Interviewer: The target is the exodeoxyribonuclease 7 small subunit from Haemophilus influenzae.

Target sequence: MARKPASSQDFETTLVQLENIVTHLENGDLPLEEALKEFEQGVQLAKLGQERLQQAEQRIQILLQKTEDAPLNDYKGNDYEGNA

Starting minibinder: MSFPEMVFRFAIAVAKLATLFFKVYRKYLKETGDPNDPMVKKFKKLGEYALEIAEEVMKMVREYVSPEGVKEFEKVFSQLNQ

Computed backbone of the complex, before any changes:
């Protein structure tokens, strides 16, 4: 029964959280310490989001190779299917 | 949400974060007058990380976002640097 949602759901959550931090920083005259905390969290979310985008791009490229080239390893040899 | 939309929205958010960091960093540096202050150094390091991420995402914008979307992004980015 333990199926994890695809990483696209994780990206959307990360993106919304990052967007909320940006809005909070734009609207508030935060004390310096609070602004620093928000920026730290924002950078962490940005790094995670970048990693998720790269993962999504890799999956797209693998699908394109399968359709155009019909490569020998069309089984998605990265073991992405971590369900069981 | 499509992959081009994911790239576009993320790029906007990161660009805004980097711009906001730059504005706060300059204000804090001006108020402290000391670039060796530990808090000033921490802000500088965070800004450098944000800029690196923004540069890599900009490459994806150019590869995956439509020409109209790229123009819109560049317009928003230029306004953020006001």
């Amino acid at each position: 029964m333990a199926r994890k949602p695809a990483s696209s759901q994780d990206f959307e959550t990360t993106l919304v959280q990052l967007e909320n931090i940006v809005t909070h920083l734009e609207n508030g005259d935060l004390p310096l310490e609070e602004a620093l905390k928000e920026f730290e969290q924002g950078v962490q979310l940005a790094k995670l989001g970048q990693e998720r985008l790269q993962q999504a791009e890799q999956r797209i490229q693998i699908l394109l190779q399968k359709t155009e080239d019909a490569p020998l390893n069309d089984y998605k040899g990265n073991d992405y299917e971590g369900n069981a | 949400m499509s992959f081009p939309e994911m790239v576009f929205r993320f790029a906007i958010a990161v660009a805004k974060l980097a711009t906001l960091f730059f504005k706060v960093y300059r204000k804090y540096l001006k108020e402290t007058g000391d670039p060796n202050d530990p808090m000033v150094k921490k802000f500088k390091k965070l800004g450098e990380y944000a800029l690196e991420i923004a540069e890599e995402v900009m490459k994806m914008v150019r590869e995956y976002v439509s020409p109209e979307g790229v123009k819109e992004f560049e317009k928003v980015f230029s306004q953020l640097n006001q």

Designer: All structures and binding outcomes here are computational predictions, not measurements.

Interviewer: What happens with the binder mutations Arg9 to Pro and Lys42 to Leu?

Designer: Arg9 touches target Leu15 and forms a salt bridge with Glu19; Lys42 does likewise with target Leu36 and Glu40. The predicted effect is strongly negative. The model cannot place this mutant reliably. Proline probably disrupts the first helix, and neither replacement can form a salt bridge.

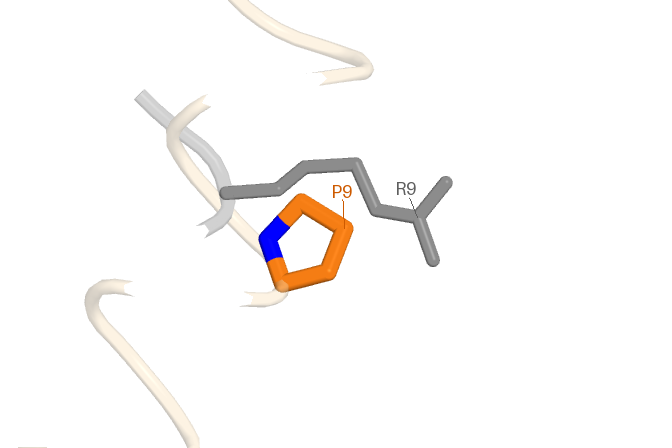
Arg9 to Pro, with the old binder overlaid on the new pose, old side chain gray and new orange; target residues, blue in close-ups, are too distant to appear. Here and below, any dashes link polar atoms that lie close in one sampled model; a bond that most other predictions lack is treated as absent in the text.

Interviewer: And binder Leu20 to Phe with Phe21 to Leu?

Designer: Leu20 meets target Leu25 and Glu26, and Phe21 meets target Phe39. This mutant is more likely to bind, by the model, and becomes the current lead. Phe20 adds target Val22 and Phe39, while Leu21 keeps Phe39. The swap may fit this hydrophobic patch better, though either mutation could be responsible.

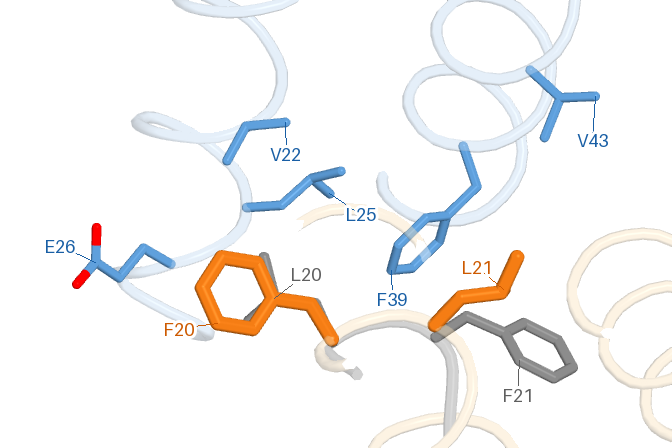
Leu20 to Phe and Phe21 to Leu, near target Val22, Leu25, Glu26 and Phe39.

Interviewer: How about binder Phe43 to Leu and Glu63 to Thr?

Designer: In the second helix, Phe43 rests against target Leu32, Leu36 and Phe39, and Glu63 lies near the like-charged target Glu57. The prediction hardly moves, so the lead stays. Leu43 loses target Leu32, and Thr63 makes no lasting contact. Reduced repulsion may offset reduced packing.

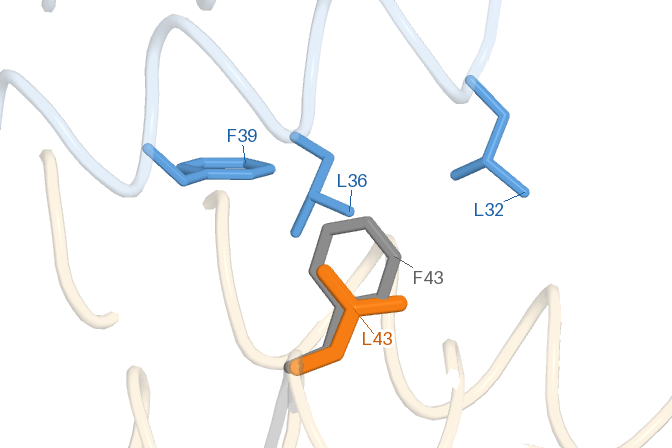
Phe43 to Leu, beside target Leu32, Leu36 and Phe39.

Interviewer: What of binder Met6 to Leu, Phe20 to Arg, Lys42 to Leu and Met60 to Ile?

Designer: On the target, Met6 touches Phe11 and Leu53; Phe20 the patch around Leu25; Lys42 touches Leu36; and Met60 meets Leu53, Gln54 and Glu57. The model finds binding less likely. Arg20 hydrogen-bonds to the target's Leu25 backbone but loses Val22. Leu6 loses target Leu53, Ile60 loses Glu57, and Leu42 keeps Leu36. Thinner hydrophobic coverage is a plausible cause.

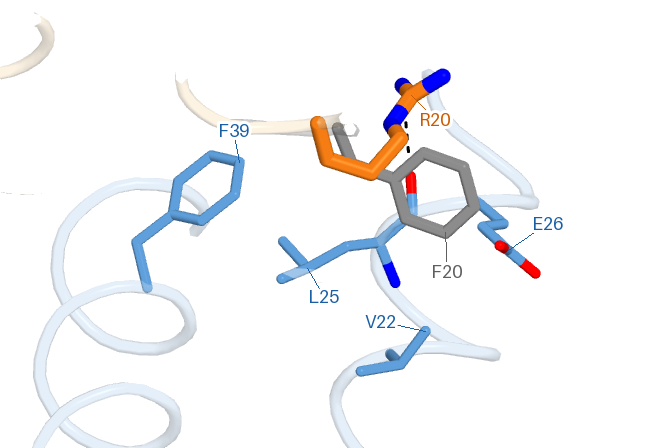
Phe20 to Arg, with target Val22, Leu25, Glu26 and Phe39.

Interviewer: And binder Ala13 to Phe alone?

Designer: Ala13, in the first helix, sits against target Leu18. The predicted effect is negative. The ring adds target Glu19 and Val22, but binder Leu17 loses Val22, and contacts with target Leu15 and Leu32 slip elsewhere. The rigid bulk may shift neighbouring packing.

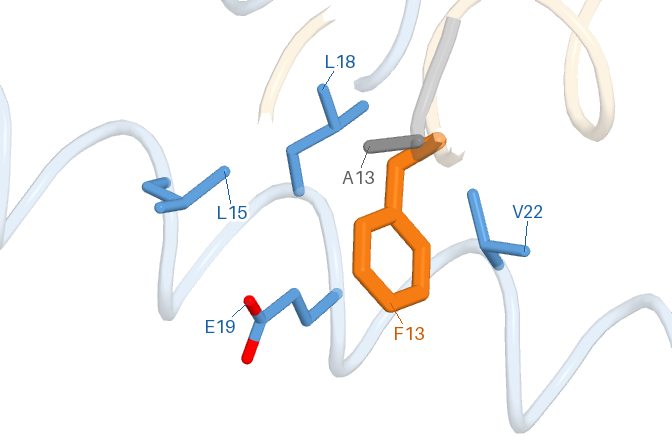
Ala13 to Phe, facing target Leu18, Glu19 and Val22.

Interviewer: What does binder Phe20 to Leu do?

Designer: Phe20 covers target Val22, Leu25, Glu26 and Phe39. Binding becomes slightly more likely, by the model, making this the current lead. Leu20 retains all but Val22. Only Phe21 to Leu now separates the lead from the start, so that mutation accounts for the earlier gain, perhaps by leaving target Phe39 more room.

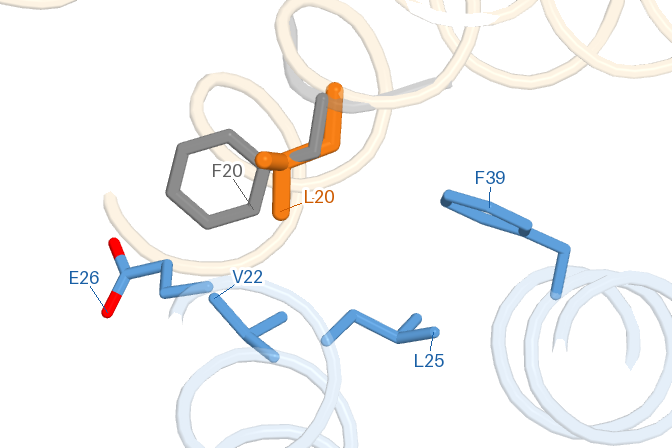
Phe20 to Leu, alongside target Val22, Leu25, Glu26 and Phe39.

Interviewer: Take binder Val7 to Ile, Phe10 to Asn, Tyr49 to Gln and Glu63 to Lys.

Designer: Val7 grazes target Leu53, while Phe10 spans target Phe11, Leu15, Leu18, Ala46, Gly49, Gln50 and Leu53. Tyr49 touches target Val43, and Glu63 neighbours target Glu57. The predicted effect is about neutral, and the lead stands. Asn10 keeps only Phe11 and Leu53, Ile7 and Gln49 retain their partners, and Lys63 forms a salt bridge with Glu57. That attraction may compensate for lost packing.

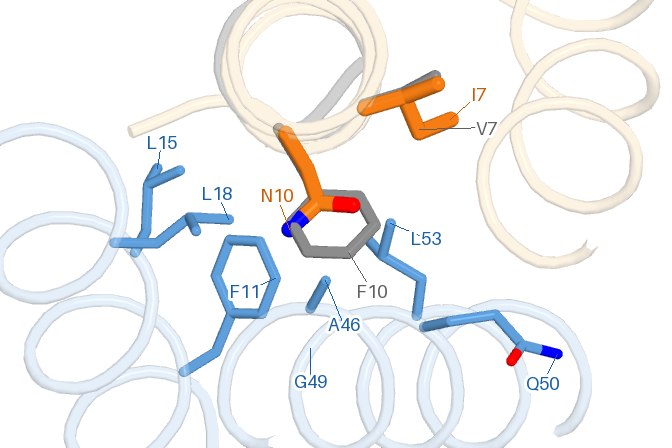
Phe10 to Asn and Val7 to Ile, near target Phe11, Leu15, Leu18 and Leu53.

Interviewer: And binder Met6 to Leu, Phe10 to Leu, Lys16 to Leu and Tyr28 to Val?

Designer: Met6 and Phe10 share target Phe11 and Leu53, Lys16 touches target Val22, and Tyr28 target Leu32. By the model, this mutant is less likely to bind. Leu6 loses target Leu53, and Leu10 loses target Leu18 and Ala46, while the other replacements hold their contacts. Binder Met1 also leaves target Glu12 and Leu15, suggesting looser packing at that end, though no single mutation can be blamed.

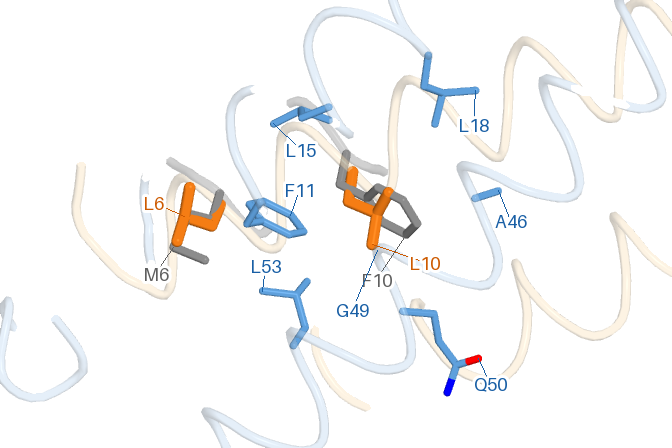
Phe10 to Leu and Met6 to Leu, with target Phe11, Leu18, Ala46 and Leu53.

Interviewer: What about binder Leu17 to Gln?

Designer: Leu17 nestles among target Val22, Phe39, Gly42 and Val43. Here the predicted effect is negative. Gln17 gains a hydrogen bond to the Val43 backbone and loses Val22. That bond probably fails to repay the cost of removing an amide from water.

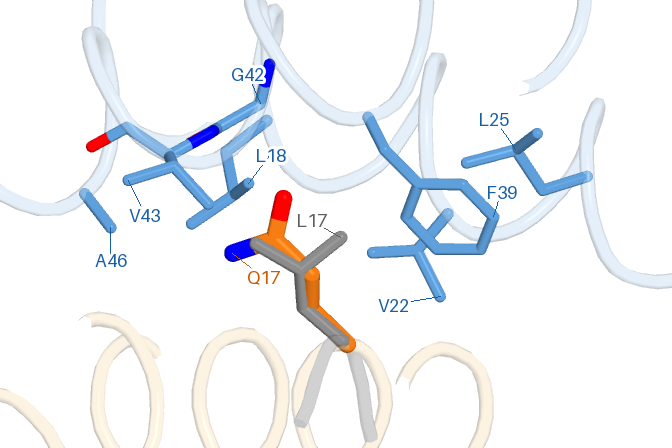
Leu17 to Gln, among target Val22, Phe39, Gly42 and Val43.

Interviewer: How do binder Met1 to Arg, Leu20 to Ser, Glu56 to Gln and Glu63 to Asn fare?

Designer: Met1, in the terminal loop, touches target Glu12 and Leu15, and Leu20 touches target Leu25, Glu26 and Phe39. Glu56 brushes target Gln50, and Glu63 sits near target Glu57. The model makes binding slightly less likely. Arg1 forms a salt bridge with Glu12, Gln56 settles against Gln50 and Asn63 has no stable partner. Ser20 keeps only Phe39. Lost hydrophobic contact may narrowly outweigh the polar gains.

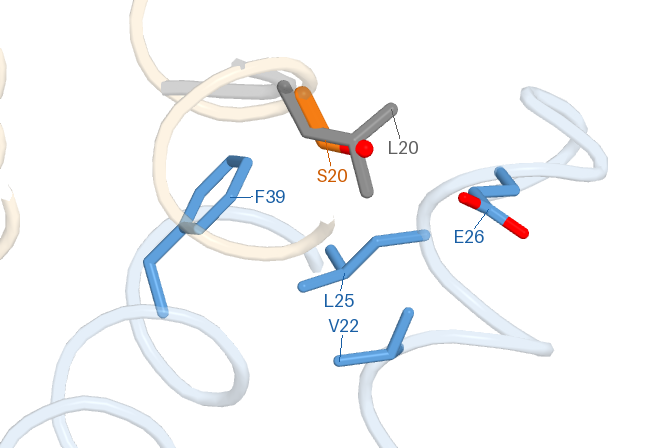
Leu20 to Ser, beside target Leu25, Glu26 and Phe39.

Interviewer: And binder Leu17 to Met, Leu21 to Trp, Phe43 to Leu and Met60 to Asn?

Designer: The first three surround target Phe39, while Met60 lies along target Leu53, Gln54 and Glu57. This mutant is far less likely to bind, by the model. Met17 trades target Val22 for Leu18, and Trp21 adds target Ala35 and Leu36. Leu43 keeps only target Leu32, and Asn60 only Leu53. Tryptophan may crowd the site while the smaller replacements give up packing.

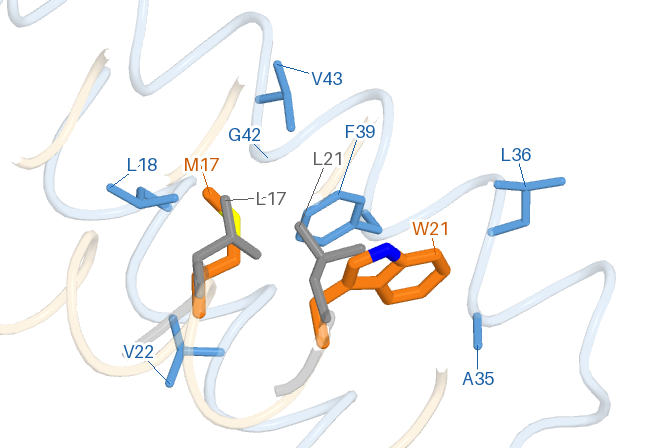
Leu17 to Met and Leu21 to Trp, near target Leu18, Ala35, Leu36 and Phe39.

Interviewer: What of binder Phe10 to Leu, Leu21 to Ala, Tyr28 to Val and Val57 to Leu?

Designer: Phe10 fills the broad patch between target Leu15 and Leu53, Leu21 touches target Phe39, Tyr28 meets target Leu32, and Val57 grazes Leu53. The predicted effect is positive, and this becomes the current lead. Leu10 covers less, Ala21 and Val28 keep their partners, and Leu57 skims target Gln50 and Leu53. Binder Val14 and Leu46 now reach target Ala46 and Phe39, respectively. Smaller side chains may let the helices settle together, but the mutations at 10 and 28 also appear in a losing mutant, so credit goes to the combination.

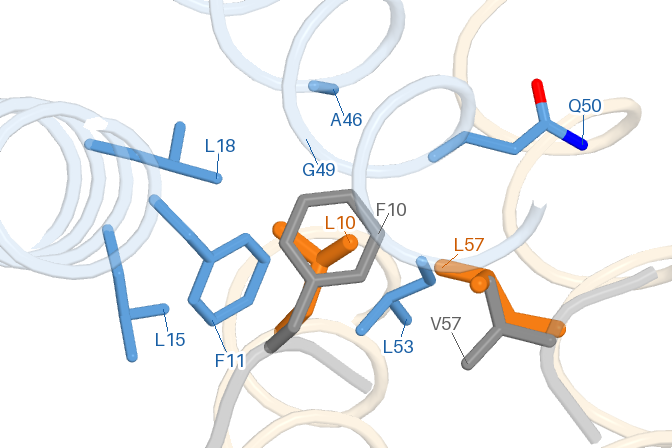
Phe10 to Leu and Val57 to Leu, with target Phe11, Leu15, Gln50 and Leu53.

Interviewer: And binder Leu46 to Lys with Tyr49 to Arg?

Designer: Both touch target Val43, and Leu46 also meets Phe39 and Glu40. Predicted binding is essentially unchanged, so the lead stays. Lys46 exchanges target Val43 for Leu36 and forms a salt bridge with Glu40; Arg49 keeps Val43. Their long carbon chains probably preserve much of the packing.

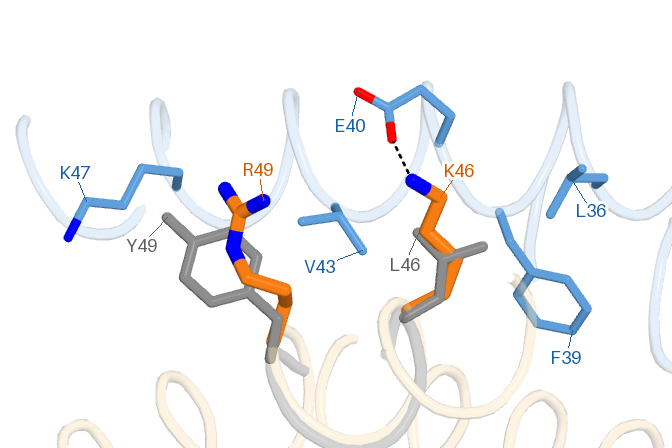
Leu46 to Lys and Tyr49 to Arg, facing target Leu36, Phe39, Glu40 and Val43.

Interviewer: What does binder Ala13 to Glu do?

Designer: Ala13 still touches target Leu18. The model sees little difference, and the mutation is not kept. Glu13 holds Leu18 and adds target Glu19, despite their like charges. Added contact may balance repulsion, and glutamate may bend aside more easily than phenylalanine.

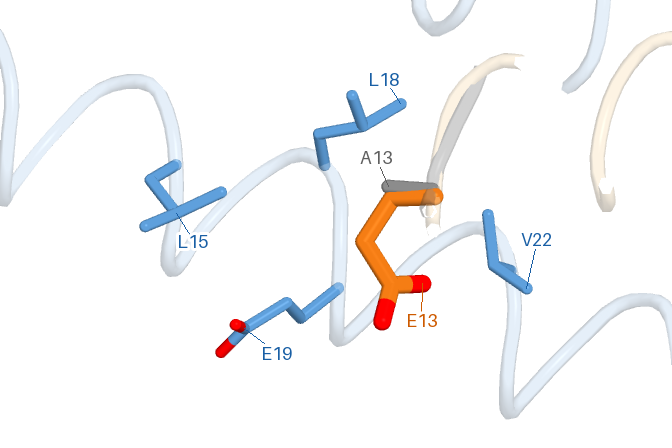
Ala13 to Glu, beside target Leu18 and Glu19.

Interviewer: Which design ranks highest overall?

Designer: The current lead, which differs from the start by Phe10 to Leu, Phe21 to Ala, Tyr28 to Val and Val57 to Leu. By the model, it is far more likely to bind than the start, and its interface is confidently predicted.

Its sequence: MSFPEMVFRLAIAVAKLATLAFKVYRKVLKETGDPNDPMVKKFKKLGEYALEIAEELMKMVREYVSPEGVKEFEKVFSQLNQ

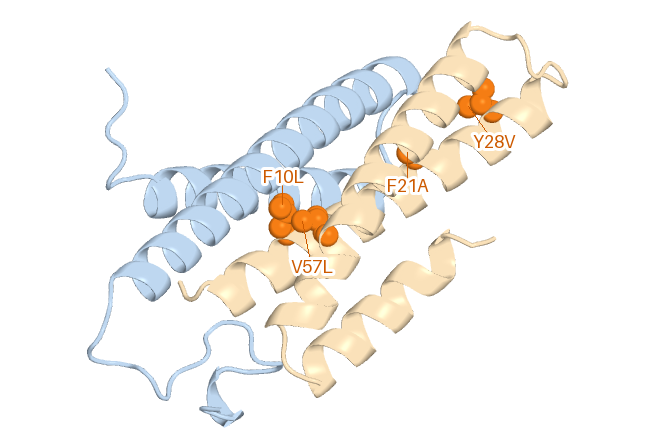
The final complex, with the target pale blue, the binder pale orange and side chains that differ from the start as orange spheres.

Interviewer: What does this target want from a binder?

Designer: The predictions favor a mostly hydrophobic face across two helices. Binder Phe3, Met6, Leu10 and Met60 gather around target Leu53, while binder Leu17, Leu20, Ala21, Phe43 and Leu46 surround target Phe39. Binder Arg9 adds a salt bridge to target Glu19, and Tyr64 a hydrogen bond to target Glu57.

The clearest preferences on the binder are leucine over glutamine at 17, alanine over phenylalanine at 13, and leucine over phenylalanine at 21 and, slightly, at 20. Leu10, Ala21, Val28 and Leu57 are favored as a set. Charge appears tolerated at 13, 46 and 49, without clear benefit. The predictions argue against aromatic bulk at 13 or 21 and a polar amide at 17. Less certainly, since these come with other mutations, they disfavor proline at 9, leucine at 6 and polar side chains at 20 or 60.